# A helical minibinder against the putative HNH nuclease YajD

The target was YajD from Bacillota, possibly a single domain of it: MALKKTCACGKIIDYNQKYCKECEKKYEQERRESNKQYDRHVRYSKDNIKYSKFYHSAEWVKVRQVAIVRDHALCQDCLKENRITPYDTVHHIVPIKQDWDKRLDVDNLVCLCESCHQKRHKELK

The starting binder had 84 residues: NNKKEIEFQYKKMEVMVKHVTKQMKALGDEEAVEEIRKKFDKLRELVKNYDDSEESLREVRKEMKELMKLLDEFEKEFIEKIFQ

Structure prediction before any mutation:
Amino acid sequence: MALKKTCACGKIIDYNQKYCKECEKKYEQERRESNKQYDRHVRYSKDNIKYSKFYHSAEWVKVRQVAIVRDHALCQDCLKENRITPYDTVHHIVPIKQDWDKRLDVDNLVCLCESCHQKRHKELK
Amino acid sequence: NNKKEIEFQYKKMEVMVKHVTKQMKALGDEEAVEEIRKKFDKLRELVKNYDDSEESLREVRKEMKELMKLLDEFEKEFIEKIFQ
């Protein structure tokens, strides 16, 4: 008479098995999903490091200043509406996540106040 | 209306003056800071006393043009020093 034991789900299985066939399949699926979530998290963290390094780079600091000089430290969208508003941020027209090669192109930069910056973000969607 | 245009341009130049002054302070160029201050003080008085006469308009426009030229020269200096 072969030895039997009870799986966690209640099924009777051979003593040398860890799980019944259905539970083994379930645990493999859970492991596979956990590995996918971990890999996604690691890739996201690497991308954040890349962008953080860029925004602290000497090249960015210099190009940012060129854009500010060109735009006279004024929000360019407000200026088009005949309003004088100091800038709050230097905005990438094409986001660096979309086209990394344009990250240092002065023509891809514009000074905006926070309100106009948020407005442009909504329009990109 | 010349008065409204002058007031618009004055506000624009006030923002530019503040920014370029900060840049020259960062370079330690206190002579540039003082020169900007003197030119802007003169412009402020001309705008304050503006009376729609041809002479008043001419004086304001002349001083604005000279101040813009000065700010442009200092902005070029700043860029040259950070790019070296």

The site had two parts. Helix 1 of the binder lay across a largely loop-built patch of the target, including H72, A73, L74, N82, I84 and P86. Binder helix 3 ran along the target helix bearing K62, Q65, V66 and V69.

All structures and effects on binding described here were computed, and none was measured. Each trial made one or two replacements in the template, the best design up to that point.

## The end of helix 3

Trial 1, E63A/I82L, ranked better than the starting design. Binder I82 had only grazed target Q65, whereas leucine packed against it; position 63 made no lasting contact either way. Leucine's shape and preference for helices may have helped, though neither replacement was tested alone. The pair entered the template.

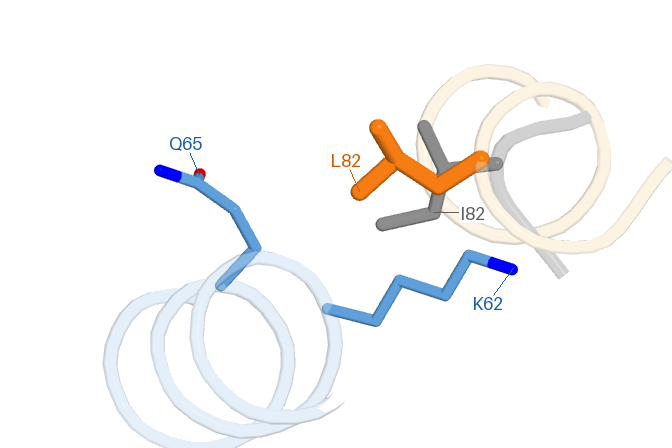
Binder I82L beside target K62 and Q65, with the old side chain gray, the new one orange and target residues blue. Dashes in these pictures mark polar contacts in a single prediction; the text goes by what most predictions agree on, which may be fewer bonds.

In trial 2, M16I/F83L was expected to reduce affinity. Binder position 16 still met target H72, but L83 reached only target K62, where phenylalanine had also covered V66. That lost contact might have mattered, as might the β-branched isoleucine in helix 1.

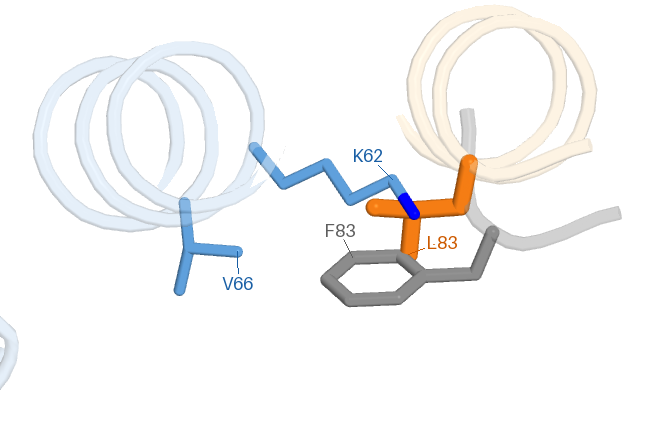
Binder F83L with target K62 and V66.

## The loop patch and the target helix

F8S, in trial 3, was predicted to be very harmful. The binder's phenylalanine had rested on target N82 and I84, and serine scarcely reached I84. This patch seemed to need a large nonpolar surface over it.

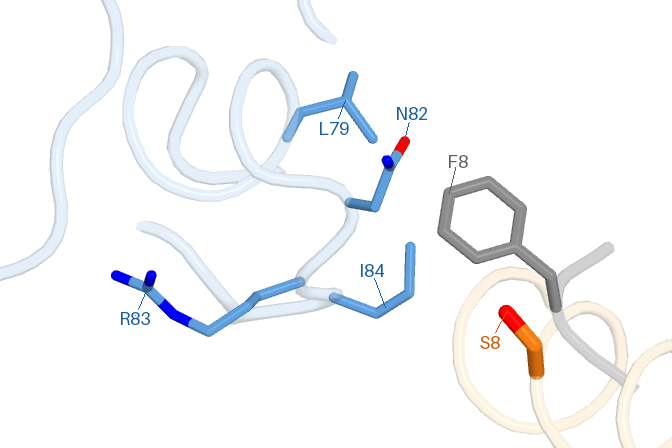
Binder F8S with target L79, N82, R83 and I84.

Trial 4 introduced I79T, which ranked worse. Binder I79 had spanned target Q65, V66 and V69. Threonine kept Q65 and hydrogen-bonded to it, but lost both valines, apparently a poor exchange for hydrophobic packing.

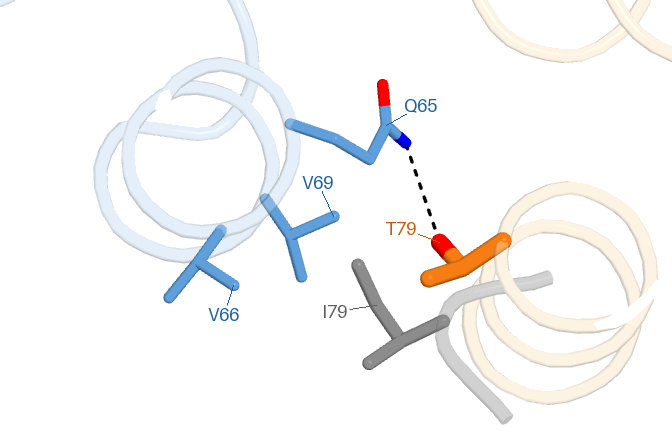
Binder I79T with target Q65, V66 and V69.

K12Y was expected to hurt badly in trial 5. Binder K12 had lain against target L74, and tyrosine added H72 and I84, but binder V15 came away from target P86. The rigid ring may have propped helix 1 off the loop, where a flexible lysine could adapt.

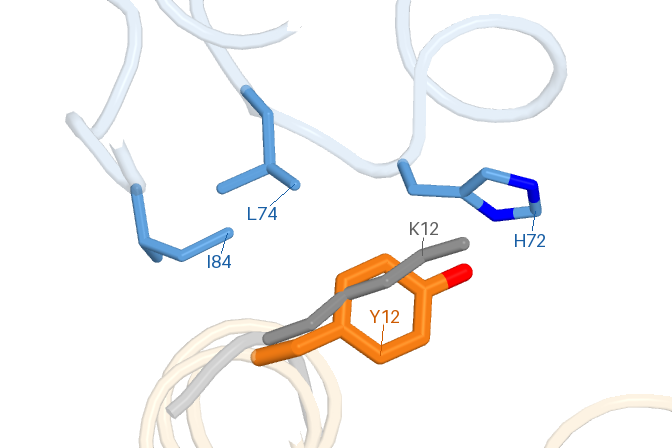
Binder K12Y with target H72, L74 and I84.

## Around target Q65 and V66

In trial 6, Q23H/L82Y ranked far worse. Binder Q23 had brushed target Q65 and V69, and histidine formed a hydrogen bond to Q65. Tyrosine, however, gave up the leucine's packing on Q65 and found no steady partner, while binder F83 picked up target V61 and Q65. The ring at 82 may have fitted poorly, though the two effects could not be separated.

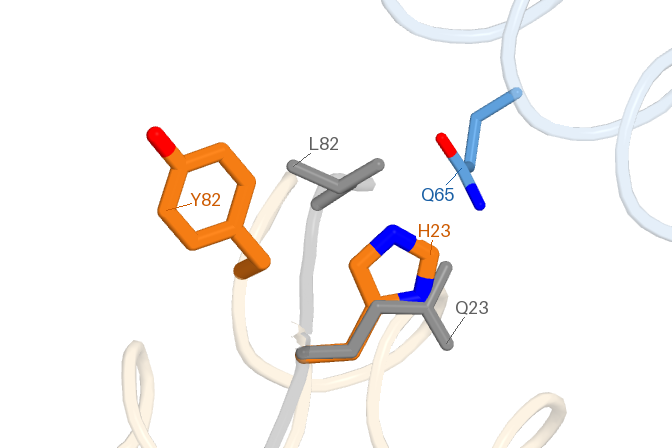
Binder L82Y and Q23H near target Q65, with the old binder superposed on the new pose.

Trial 7, M16D/F83W, was predicted to reduce affinity sharply. Binder M16 had packed against target H72, and F83 against target K62 and V66, but the variant could not be placed reliably. There were therefore no trustworthy new contacts to explain the result.

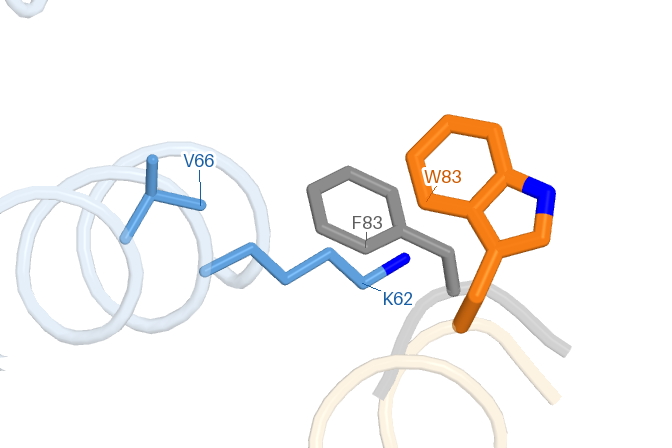
Binder F83W with target K62 and V66, the variant superposed on the template's pose.

With I79V, trial 8 ranked below the template. One carbon shorter than isoleucine, the binder's valine only skimmed target Q65 and V69 and lost V66. Together with the threonine result, this suggested that the position needed reach as well as hydrophobicity.

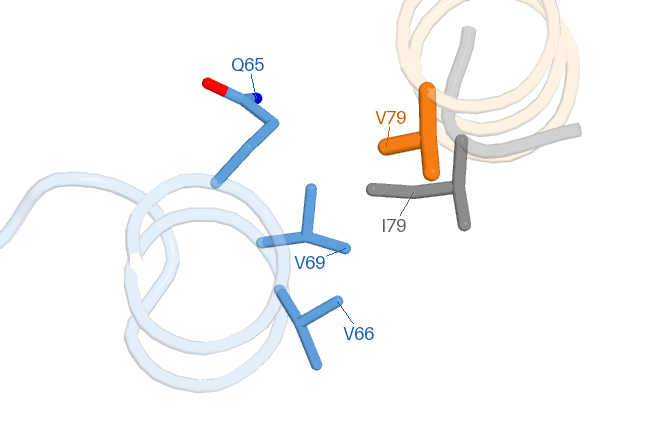
Binder I79V with target Q65, V66 and V69.

L82H, in trial 9, was predicted to be strongly harmful. Like tyrosine, histidine lost the packing on target Q65. The pose adjusted too: binder F83 gained target V61 and Q65, and binder F8 gained target L79, but binder I79 left target V69. This single replacement supported the idea that position 82 suited leucine better than a polar ring.

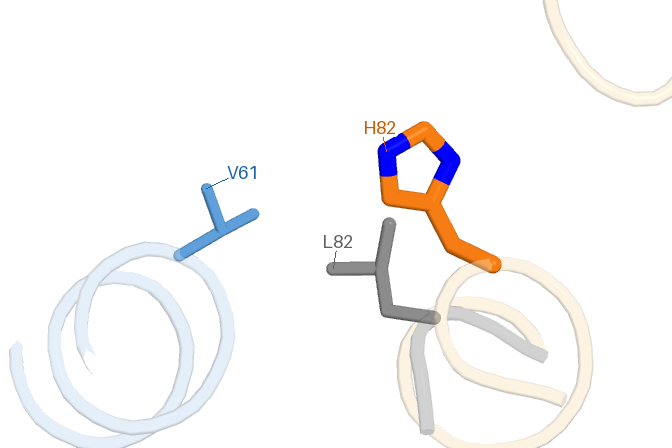
Binder L82H near target V61, with the old binder superposed on the new pose.

## Target I84 and the middle of the target helix

Trial 10 tested K11L, which was predicted to be harmless, ranking about level with the template. Leucine packed on target I84 much as the binder's lysine had, presumably standing in for its aliphatic stem. The template kept K11.

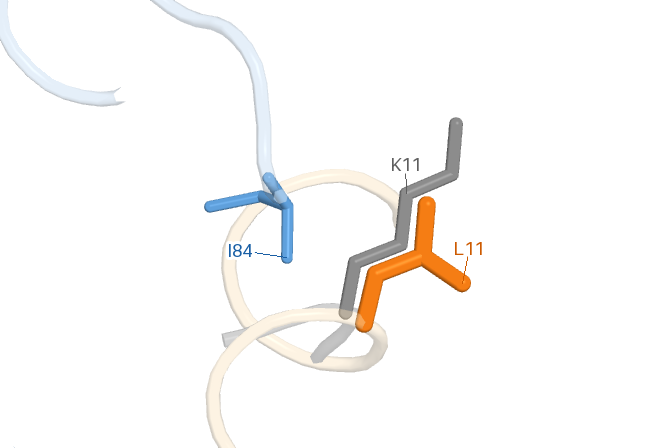
Binder K11L with target I84.

In trial 11, E75Q/F78D was expected to hurt. Binder position 75 stayed on target V69, but aspartate at 78 hardly touched target Q65, against which phenylalanine had packed. Binder H19 gained target Y87 and binder Q23 hydrogen-bonded to Q65, without making up the difference. Loss of the ring was a plausible cause, though 75 had also lost its charge.

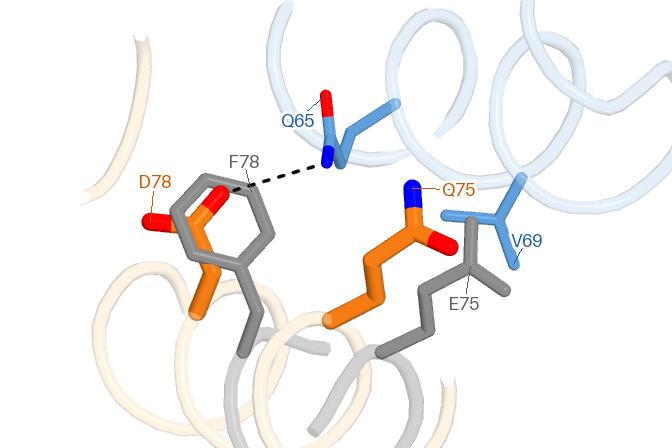
Binder E75Q and F78D with target Q65 and V69.

Trial 12, K11V/F78L, ranked worse. The binder's valine kept target I84 and also met target K4, K5 and T6, while L78 made no steady contact in place of the packing on target Q65. Both pairs that removed F78 had thus weakened that contact and fallen behind, which suggested a role for the ring without isolating it.

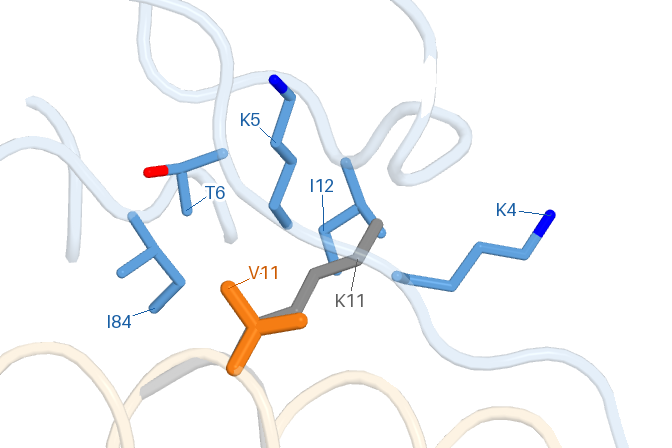
Binder K11V with target K4, K5, T6, I12 and I84, the old binder superposed on the new pose.

## The two ends of the site

M16E/F83S was expected to reduce affinity greatly in trial 13. It changed the binder residues facing target H72, K62 and V66, and the resulting pose was too uncertain to interpret. Both variants with an acid at 16 had now behaved this way, hinting that charge was unwelcome there, although each also altered 83.

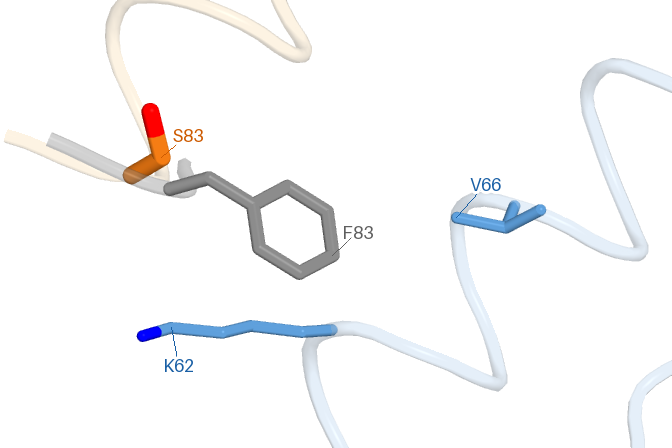
Binder F83S with target K62 and V66, the variant superposed on the template's pose.

In trial 14, K11Y was predicted to be harmful. The binder's tyrosine made only glancing contact with target I84, which lysine and leucine had both packed against. An aliphatic chain seemed to fit here more easily than a ring.

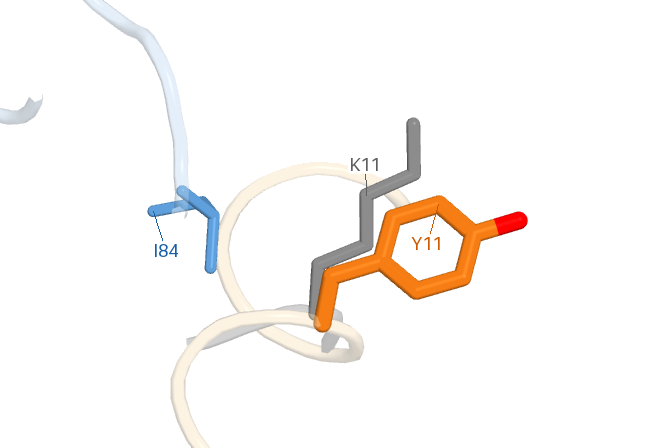
Binder K11Y with target I84.

Trial 15, V20T/E75D, was expected to enhance affinity. Binder position 20 had no steady contact before or after, and D75 lay on target V69 as glutamate had. The backbone of binder L82 gained a hydrogen bond to target K62, perhaps through a small shift of helix 3, but the replaced side chains' own contacts did not explain the gain. Both replacements were carried forward.

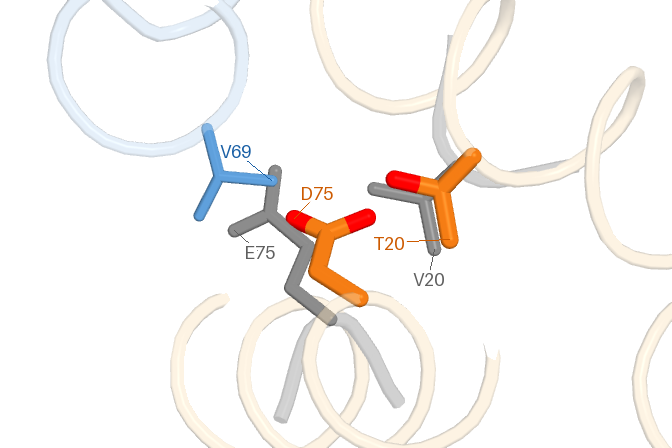
Binder E75D and V20T, with target V69.

F83D, in trial 16, was predicted to be helpful. In this template, binder F83 packed only on target K62; aspartate kept that contact and added a salt bridge. Binder I79 gained K62 and lost target V69, and the backbone hydrogen bond from trial 15 disappeared. Charge pairing with the lysine, which leucine, tryptophan and serine could not offer, probably accounted for the improvement. D83 joined the template.

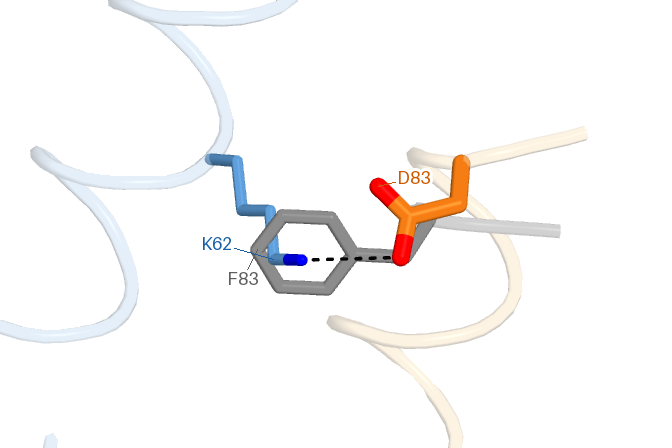
Binder F83D with target K62.

In trial 17, F8N/K11I ranked far worse. Binder I11 retained the packing on target I84, but N8 merely grazed it, where phenylalanine had covered target L79, N82 and I84. The resemblance to F8S pointed to position 8, though K11I was never tested alone.

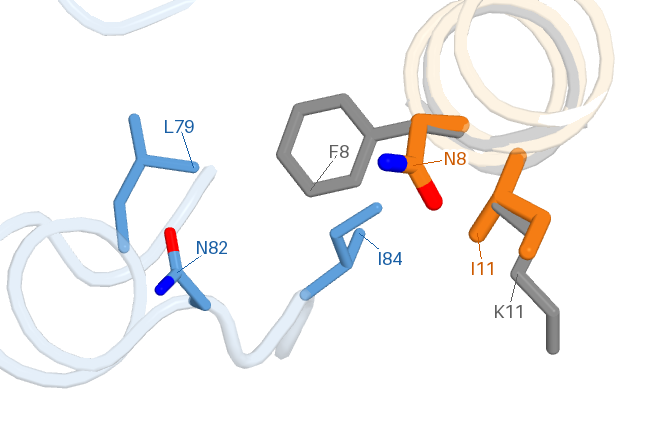
Binder F8N and K11I with target L79, N82 and I84.

## What the target wants

The best design came from trial 16 and carried V20T, E63A, E75D, I82L and F83D. It ranked far above the start, with a confidently predicted interface.

Its sequence was: NNKKEIEFQYKKMEVMVKHTTKQMKALGDEEAVEEIRKKFDKLRELVKNYDDSEESLREVRKAMKELMKLLDEFDKEFIEKLDQ

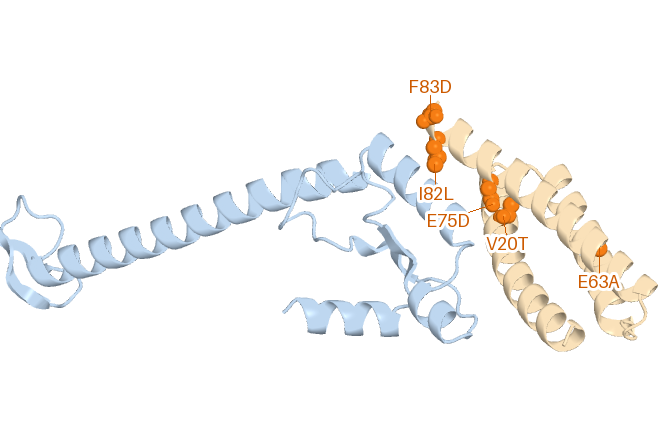
The final complex, with the target pale blue, the binder pale orange and side chains that differ from the start as orange spheres.

On binder helix 1, the predictions favored a large hydrophobic residue at 8, covering target L79, N82 and I84. They accepted lysine or leucine at 11 against target I84, and preferred lysine to tyrosine at 12 against target L74. Binder M16 on target H72 was best left in place, though it was changed only in pairs. Binder V15 and H19 also carried the interface but were never varied.

On helix 3, the predictions favored nonpolar packing around target Q65 from binder I79, L82 and probably F78, with an aspartate at 83 to pair with target K62. Binder D75 sat on target V69, though its own contribution was unresolved.

The replacements to avoid, by these predictions, were small polar residues at 8, shorter side chains at 79, tyrosine at 11 or 12, polar rings at 82 and possibly acids at 16. Extra contacts or a new hydrogen bond tended not to pay when existing packing was lost.